# Shaping an antibody to a BTB domain

A tryptophan on a helix is the most distinctive residue of this site, which lies on a BTB domain-containing protein from Bilateria. Nearby, a loop offers polar side chains and backbone groups, with acidic residues and a proline-containing loop completing the surface. The binder is an antibody Fv.

Target sequence: MNLMDSENRVVLNVGGIRHETYKATLKKIPATRLSRLTEALANYDPILNEYFFDRHPGVFAQVLNYYRTGKLHYPTDVCGPLFEEELEFWGLDSNQVEPCCWMTYTQVSVTTYK

Starting design: VH: QVQLQESGPGLVAPSQSLSITCTVSGFSIAPYNMNWVRQPPGKGLEWLGMIDAFGRTYYNSALKSRLSISKDNSKSQVFLKMNSLHTDDTARYYCARLSRRKKTYWGQGTTVTVSS VL: DIVLTQSPASLSASVGETVTITCRASGNIFRILAWYQQKQGKSPQLLVYYASNLKDGVPSRFSGSGSGTQYSLKINSLQPDDFGSYYCQHISRKSTFGGGTKLEIK

In silico complex, binder last:
């Protein structure tokens, strides 16, 4: 078995979409749901060696890239309130949204609600 | 209950350094931008700097050479250091969690007087 | 860096009057502008975010408006509790405050 890969990587299944990253990536922001993963959690599957989250996979892709890059982008396929709800679940600050997304993010919040 | 509480020296001599500690309760500081703002007596608010979730720091350009911001997530503390003090650095110093939306929190502030 | 130019610097008005405070940005800030009220000896308190959204508990006689580089705060039917200082704010990576407006009772 390749113990280096097993020790360094983690698999996250979010809404049925599997994401693989380094454990060190998730530690970049302490005191968040992703930084506190342990195999003692109920959503850990020991057979698949993965964590399951019944959350929006599109928002999670941006969440994971925030840990990777330090930059948070707004996905265009969700409304602003849903995006903020997902960030709250992950323990993240919506104030981190990159300037390139400000026009879309502020306008979509109003437009989506009719 | 969210509380931000600044603790500083009160009186400091010119040319010396200022150190202020902000102790935060009611939320974890780790994922949030934490800011320092000052207000000289009778004057307006002046943003000093911020430290983000990744420990990156951003400073007021006019003061950048004299400022250092750091934090200790485990102690829930944010630190401000300002070097080479002048008498016009006399102000009330606040720590704050600032937001583009509605969840903003300010400390009560601590007064620092720079005088011989 | 964005610079916010707030006017007037001071304003005297009577209870019941309507006043308007303006904030001009040095570049487009995409309605990412807050208004704060500060009473003497107190910390600033948020009134308005995203140029026009009132924080919960703020009286409806306060209203914010604007887009691009021009923003304003309007206070209808001034009450005694409204006197104090007002600041506009924009947040990018850095935060910027306007110079402030002291609103005094006449």

Every structure and every effect on binding described here comes from computation, not experiment. HC and LC mark the antibody's heavy- and light-chain residues, numbered sequentially along each chain, and unmarked residues belong to the target. Each design is built on and compared with the incumbent, the best design so far.

## The Pro30 and Asn95 loops

How do HC Pro31→Ile and HC Leu98→Tyr affect predicted affinity? It falls sharply. In the starting design, HC Pro31 skims the Ile29–Thr32 loop and HC Leu98 grazes Asn95. The variant cannot be placed reliably on the target, so crowding or a changed loop shape is only a guess.

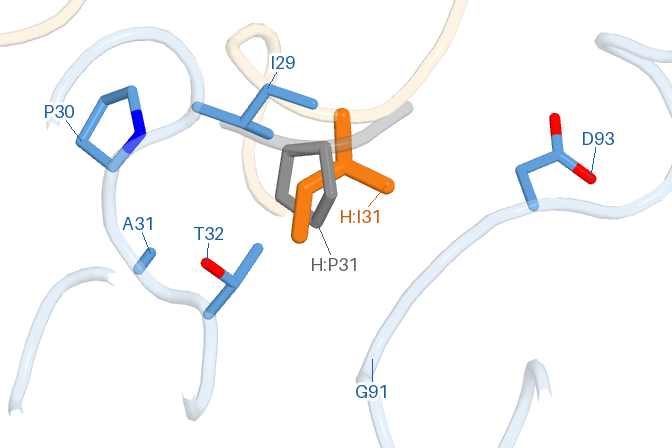
HC Pro31→Ile near Ile29–Thr32, Gly91 and Asp93, with the old side chain gray, the new one orange and the target's residues blue. Throughout, dashed lines are the polar contacts of just the one model drawn; the description keeps to bonds found in a majority of the models.

Is the design with HC Ala53→Gly and LC Ile91→Leu predicted to bind more strongly? No, it appears to bind more weakly. HC position 53 trades a faint touch on Tyr66 for one on Pro30, and LC position 91 shifts from Trp102 toward Asn95. New contacts form elsewhere, including LC Ser92 against Trp102, so the contacts do not explain the decline.

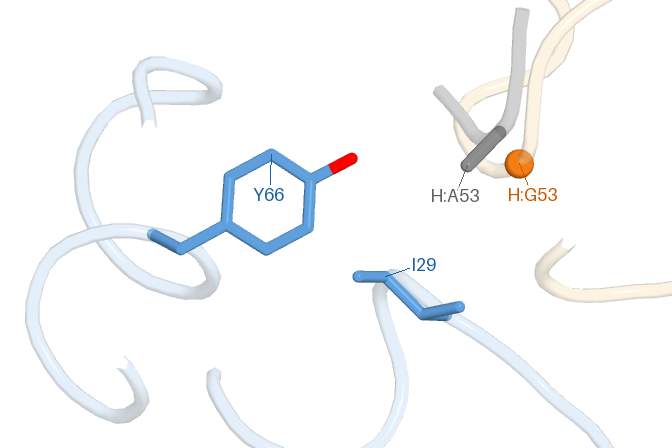
HC Ala53→Gly beside Ile29 and Tyr66.

After HC Arg100→Lys, HC Thr104→Asn and LC Ser92→His, does predicted binding go down? No, it stays level. Lysine keeps arginine's positive charge and its contacts with Asn95 and Trp102, exchanging a hydrogen bond to the Val97 backbone for one to the Asn95 side chain. LC His92 settles against Pro99 and Trp102, while HC position 104 has no lasting contact either way.

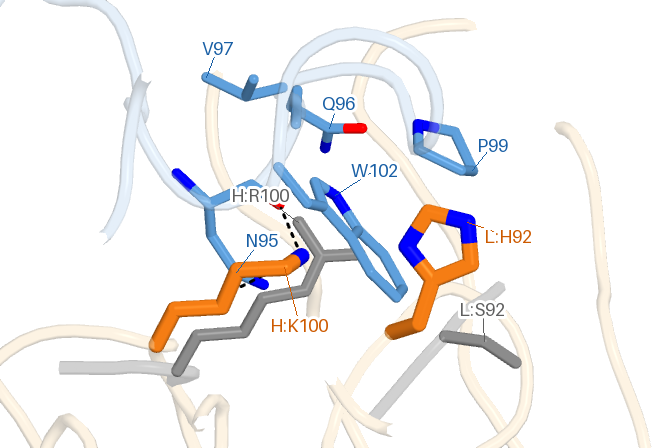
HC Arg100→Lys and LC Ser92→His with Asn95, Val97, Pro99 and Trp102.

What do HC Asn33→Gly and HC Arg100→Ile do to predicted affinity? It increases. HC Asn33 hydrogen-bonds to Gln96, whereas the glycine bonds to Asp93 through its backbone, perhaps because it allows a closer approach. HC Ile100 gives up arginine's side-chain hydrogen bonds, keeps the backbone bond to Asn95 and lies against Tyr105, a suitable neighbour for a hydrocarbon side chain. Either change could be responsible, and both pass into the new incumbent.

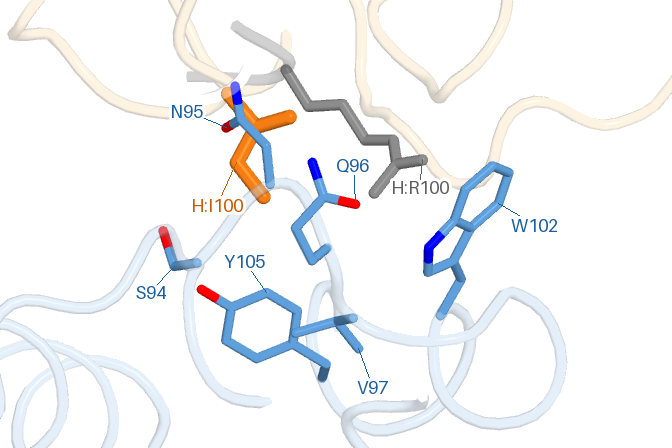
HC Arg100→Ile among Asn95, Val97, Trp102 and Tyr105.

## Around Tyr66, Asp93 and Pro99

Does the design with HC Phe54→Tyr and HC Arg56→Asn have a higher predicted affinity? No, it appears lower. Tyrosine retains phenylalanine's seat against Lys28, Ile29, Tyr66 and Gly70 and adds hydrogen bonds to the backbone of Tyr66 and Tyr67. The shorter HC Asn56 loses arginine's bond to the Gly70 backbone. That loss, or the cost of stripping water from the new hydroxyl, may outweigh the gains.

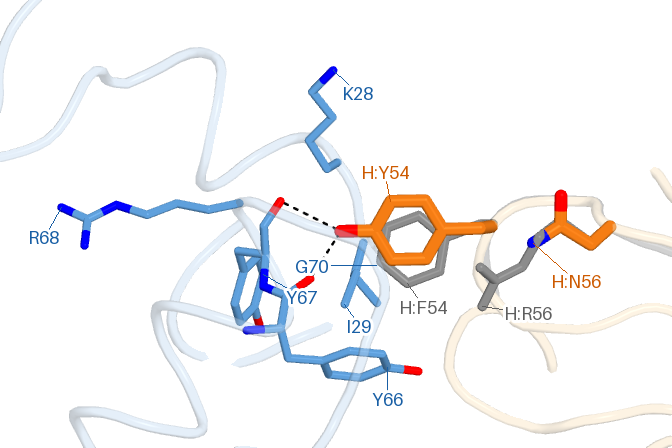
HC Phe54→Tyr and HC Arg56→Asn with Lys28, Ile29, Tyr66, Tyr67 and Gly70.

Does predicted binding drop after HC Tyr32→Asn and HC Leu98→Pro? No, it holds about steady. Asparagine gives up most of the ring's contact with Asp93, but HC Arg97 gains a salt bridge to that aspartate, possibly compensating. Proline preserves the backbone hydrogen bond from HC position 98 to Asn95.

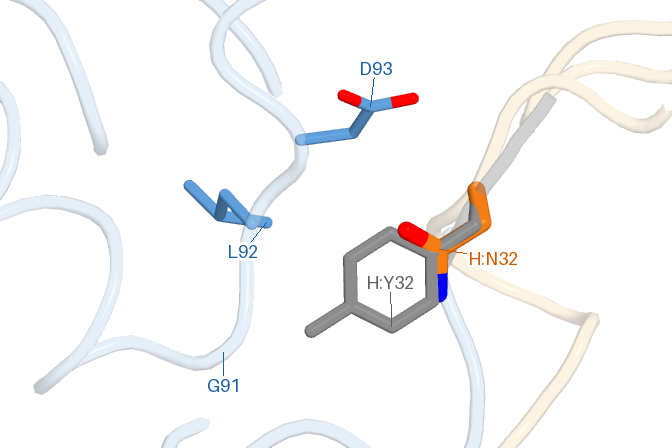
HC Tyr32→Asn beside Gly91, Leu92 and Asp93.

What effect do HC Ser28→Arg and LC Ser52→Leu have on predicted affinity? None is discernible. The arginine rests on Ala31, which serine only brushes, but brings its positive charge close to Arg36, so gain and repulsion may cancel. LC Leu52 just reaches Val110, where serine has no steady partner.

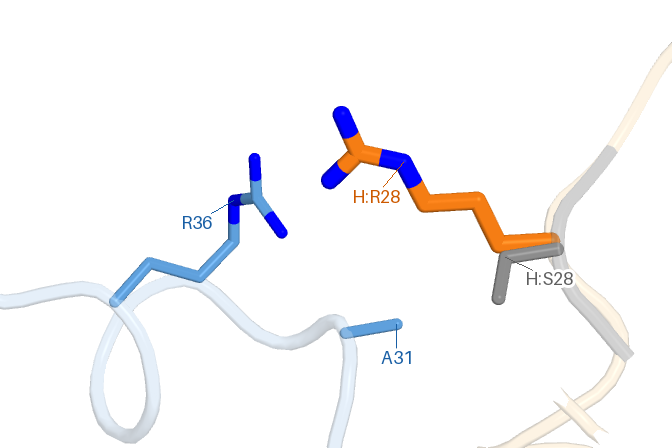
HC Ser28→Arg near Ala31 and Arg36.

Is the design with LC Ile91→Phe and LC Ser92→Met predicted to bind more strongly? Yes, it appears to. Phenylalanine turns a glancing contact with Asn95 into real packing, and methionine extends serine's Trp102 contact to Pro99. Covering more surface plausibly helps, although histidine earlier reached the same residues with no net gain. Both substitutions join the incumbent, despite LC Phe30 losing its contact with Trp102.

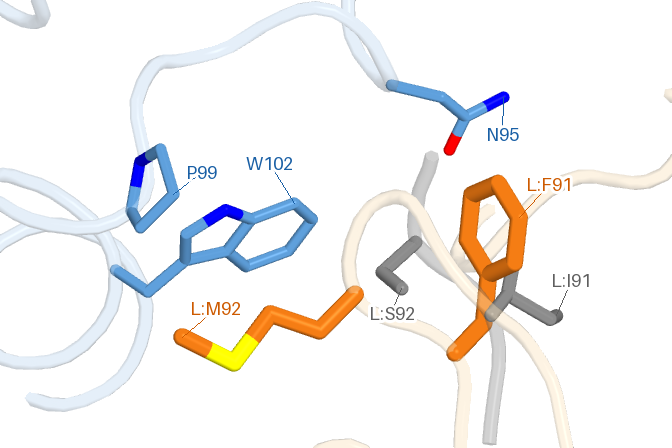
LC Ser92→Met and LC Ile91→Phe with Asn95, Pro99 and Trp102.

After HC Ala30→Val and LC Arg31→Glu, does predicted binding go down? Yes, steeply. In the incumbent, HC Ala30 sits against Pro30 and LC Arg31 against Val110. The variant yields no trustworthy complex, leaving it unclear whether the added bulk or the charge reversal is at fault.

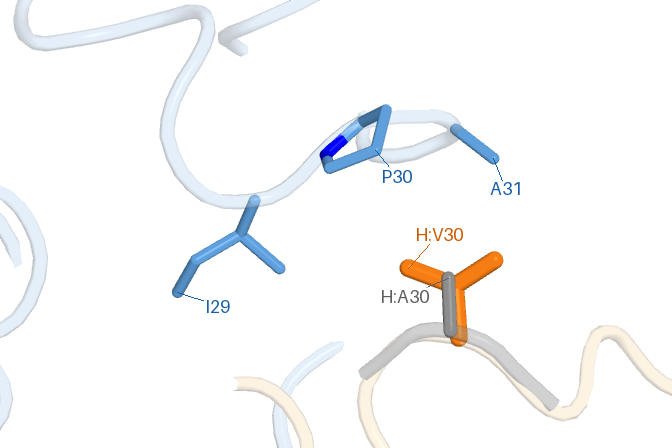
HC Ala30→Val beside Ile29, Pro30 and Ala31.

How do HC Asp52→Thr, HC Phe54→Ile and LC Arg31→Phe affect predicted affinity? It decreases. Isoleucine keeps Tyr66 and Gly70 but loses Lys28 and Ile29, suggesting that it fills this patch less well than a ring. HC Thr52 still only brushes Gln96, and LC Phe31 still meets Val110. HC Ala53 gains a hold on Gln96, but the HC Gly33 bond to Asp93 disappears.

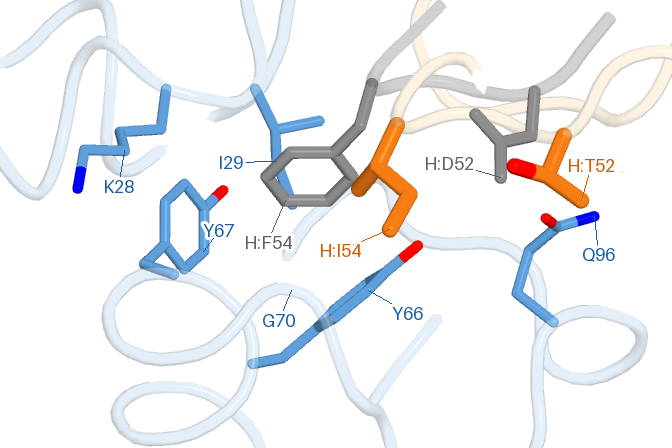
HC Phe54→Ile and HC Asp52→Thr with Lys28, Ile29, Tyr66, Gly70 and Gln96.

## Glu84, Thr106 and the neighbouring loops

Is the design with HC Arg101→His, LC Phe30→Gly and LC Ile32→Gly predicted to bind more strongly? Yes, it appears stronger. Histidine gives up arginine's salt bridge to Glu84 but stays against that residue, and its compact polar ring hydrogen-bonds to Ser94 and Asn95. The glycines shed most of the old contacts with Trp102, Met103 and Thr106, while LC Asn28 moves onto Met103.

Removing bulk may let the light chain settle differently: LC Arg31 now pairs backbone to backbone with Thr106, and LC Tyr50 hydrogen-bonds to Glu84 and Tyr105. The substitutions share the credit and are all carried into the incumbent.

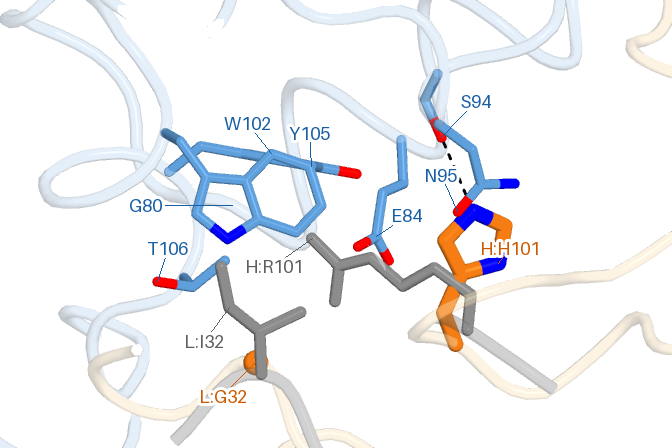
HC Arg101→His and LC Ile32→Gly with Glu84, Ser94, Asn95, Trp102 and Thr106.

Do HC Tyr32→His and HC Ser99→Gly lower predicted binding? No, it stays level. Histidine remains against Asp93 and adds a hydrogen bond to it, while glycine loses serine's bond to Asn95. Elsewhere, HC His101 gains a bond to Tyr105 and HC Gly33 loses its bond to Asp93, so the exchanges seem to balance.

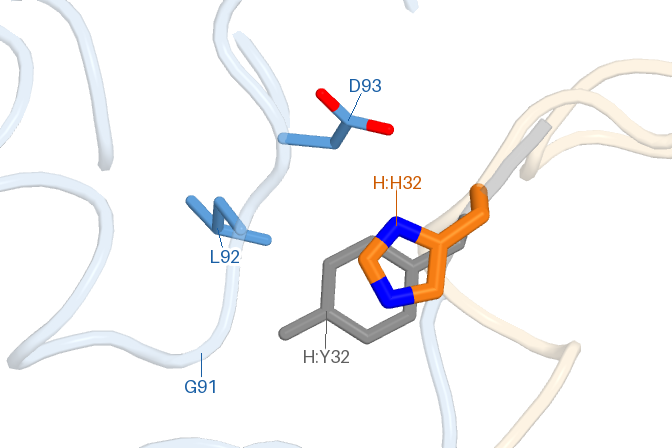
HC Tyr32→His beside Gly91, Leu92 and Asp93.

What do HC Pro31→Arg and LC Arg31→Leu do to predicted affinity? It drops greatly. HC Arg31 keeps proline's contact with Thr32, reaches Gly91 and bonds to the Ala31 backbone. LC Leu31 meets Val110 but abandons Gln107, Val108 and the backbone pairing with Thr106. Those losses, or the removal of proline's constraint on the heavy-chain loop, could account for the fall.

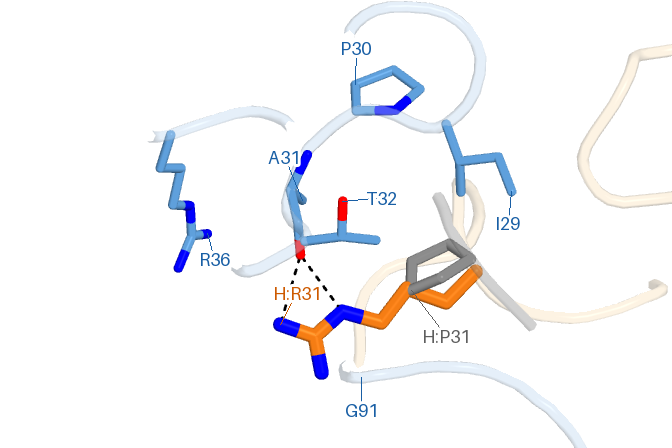
HC Pro31→Arg near Ala31, Thr32, Arg36 and Gly91.

Is the design with HC Tyr32→Trp, HC Asp52→Glu and LC Tyr50→Arg predicted to bind more strongly? No, it appears comparable. Tryptophan covers Leu92 as well as Asp93, and HC Glu52 stays marginal, near Tyr66 and Gln96. LC Arg50 replaces tyrosine's hydrogen bonds with a salt bridge to Glu84 and a bond to the Tyr105 backbone, apparently another way to satisfy the same partners.

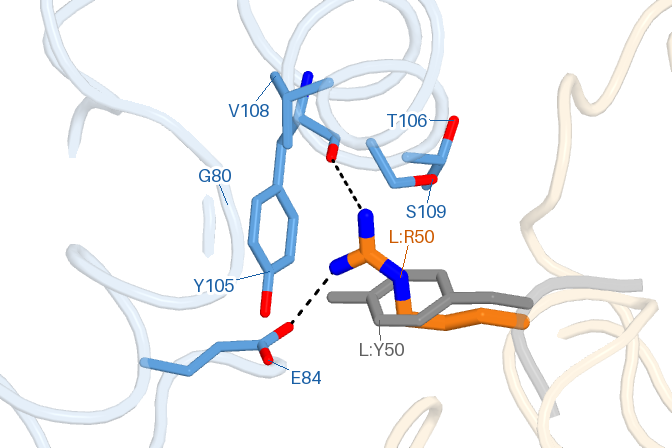
LC Tyr50→Arg with Glu84, Tyr105 and Thr106.

## Where the CDR1 loops meet the target

After HC Ala30→Leu and LC Ile29→Phe, does predicted binding go down? Yes, by a large margin. Leucine adds Ala31 to alanine's Pro30 contact, and LC Phe29 forms a backbone hydrogen bond to Trp102, which isoleucine only grazes. These contacts do not explain the result. As with valine, a larger HC residue 30 accompanies a steep decline, though again with a second substitution present.

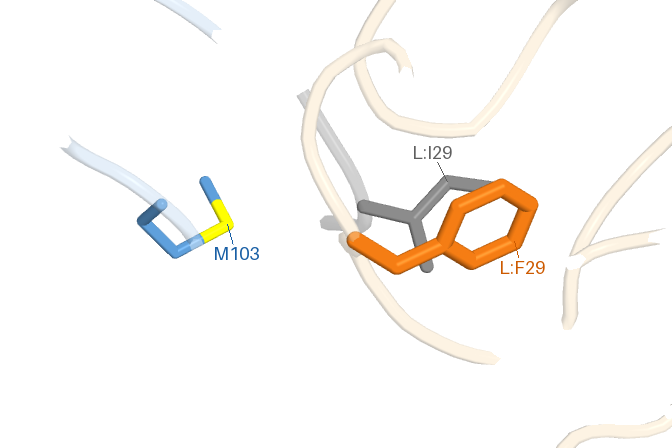
LC Ile29→Phe near Met103.

How do HC Pro31→Tyr, LC Arg31→Tyr and LC Met92→Tyr affect predicted affinity? It decreases drastically. The original residues engage Thr32, the Thr106–Val108 stretch and Trp102, respectively. No dependable binding arrangement emerges for the variant. The rings may be hard to accommodate, but none can be singled out.

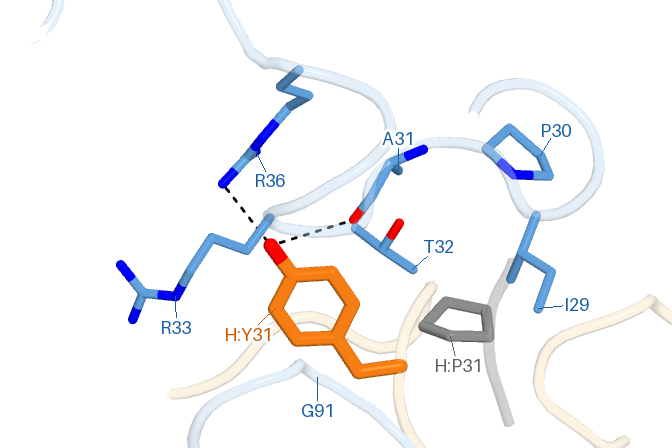
HC Pro31→Tyr near Ile29–Arg33, Arg36 and Gly91.

Is the design with HC Gly33→Pro and HC Asp52→Glu predicted to bind more strongly? No, it appears far weaker. Proline presses against Asp93 and Gln96 but lacks a backbone NH, and glycine's hydrogen bond to Asp93 is lost. HC Glu52 remains peripheral and appeared earlier in a design that held level, which points toward the proline, perhaps through its rigidity as well as the missing bond.

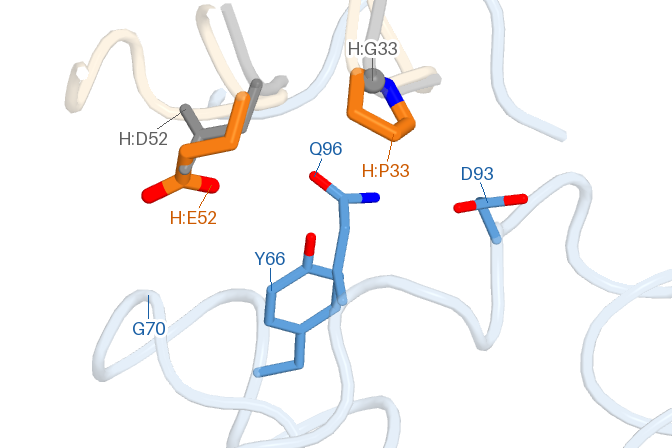
HC Gly33→Pro and HC Asp52→Glu with Tyr66, Gly70, Asp93 and Gln96.

## What the target wants

The best design carries HC Asn33→Gly, HC Arg100→Ile, HC Arg101→His, LC Phe30→Gly, LC Ile32→Gly, LC Ile91→Phe and LC Ser92→Met. Its interface is modelled with confidence, and it is predicted to bind far better than the start.

Final design: VH: QVQLQESGPGLVAPSQSLSITCTVSGFSIAPYGMNWVRQPPGKGLEWLGMIDAFGRTYYNSALKSRLSISKDNSKSQVFLKMNSLHTDDTARYYCARLSIHKKTYWGQGTTVTVSS VL: DIVLTQSPASLSASVGETVTITCRASGNIGRGLAWYQQKQGKSPQLLVYYASNLKDGVPSRFSGSGSGTQYSLKINSLQPDDFGSYYCQHFMRKSTFGGGTKLEIK

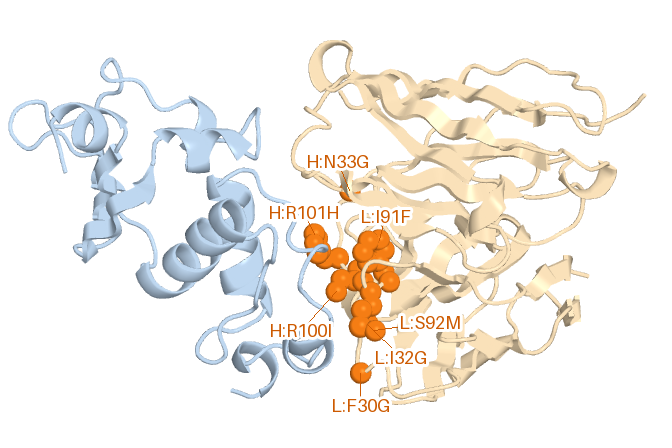
The whole final complex, with the target pale blue, the binder pale orange and side chains that differ from the start as orange spheres.

The predictions favor nonpolar cover for Trp102 and Tyr105, supplied by HC Ile100 and LC Met92. They favor surrounding Asn95 with the ring of LC Phe91 and hydrogen bonds from HC Ser99, HC His101 and the HC Ile100 backbone. Glycines suit HC position 33, whose backbone meets Asp93, and LC positions 30 and 32, which flank the LC Arg31 pairing with Thr106.

The favored design also keeps HC Phe54 against Ile29 and Tyr66, with HC Arg56 reaching the Gly70 backbone. HC Lys103 and LC Arg93 answer the negative charges of Glu88 and Glu98, while Glu84 appears content with neutral hydrogen-bonding partners. HC position 32 tolerates varied side chains.

The predictions discourage enlarging HC Ala30, replacing HC Pro31, HC Phe54 or LC Arg31, and putting proline at HC position 33. Each warning rests on combined substitutions, so individual blame remains uncertain. Added contacts alone do not reliably improve predicted binding, and the favored design pairs new packing with smaller side chains and backbone hydrogen bonds.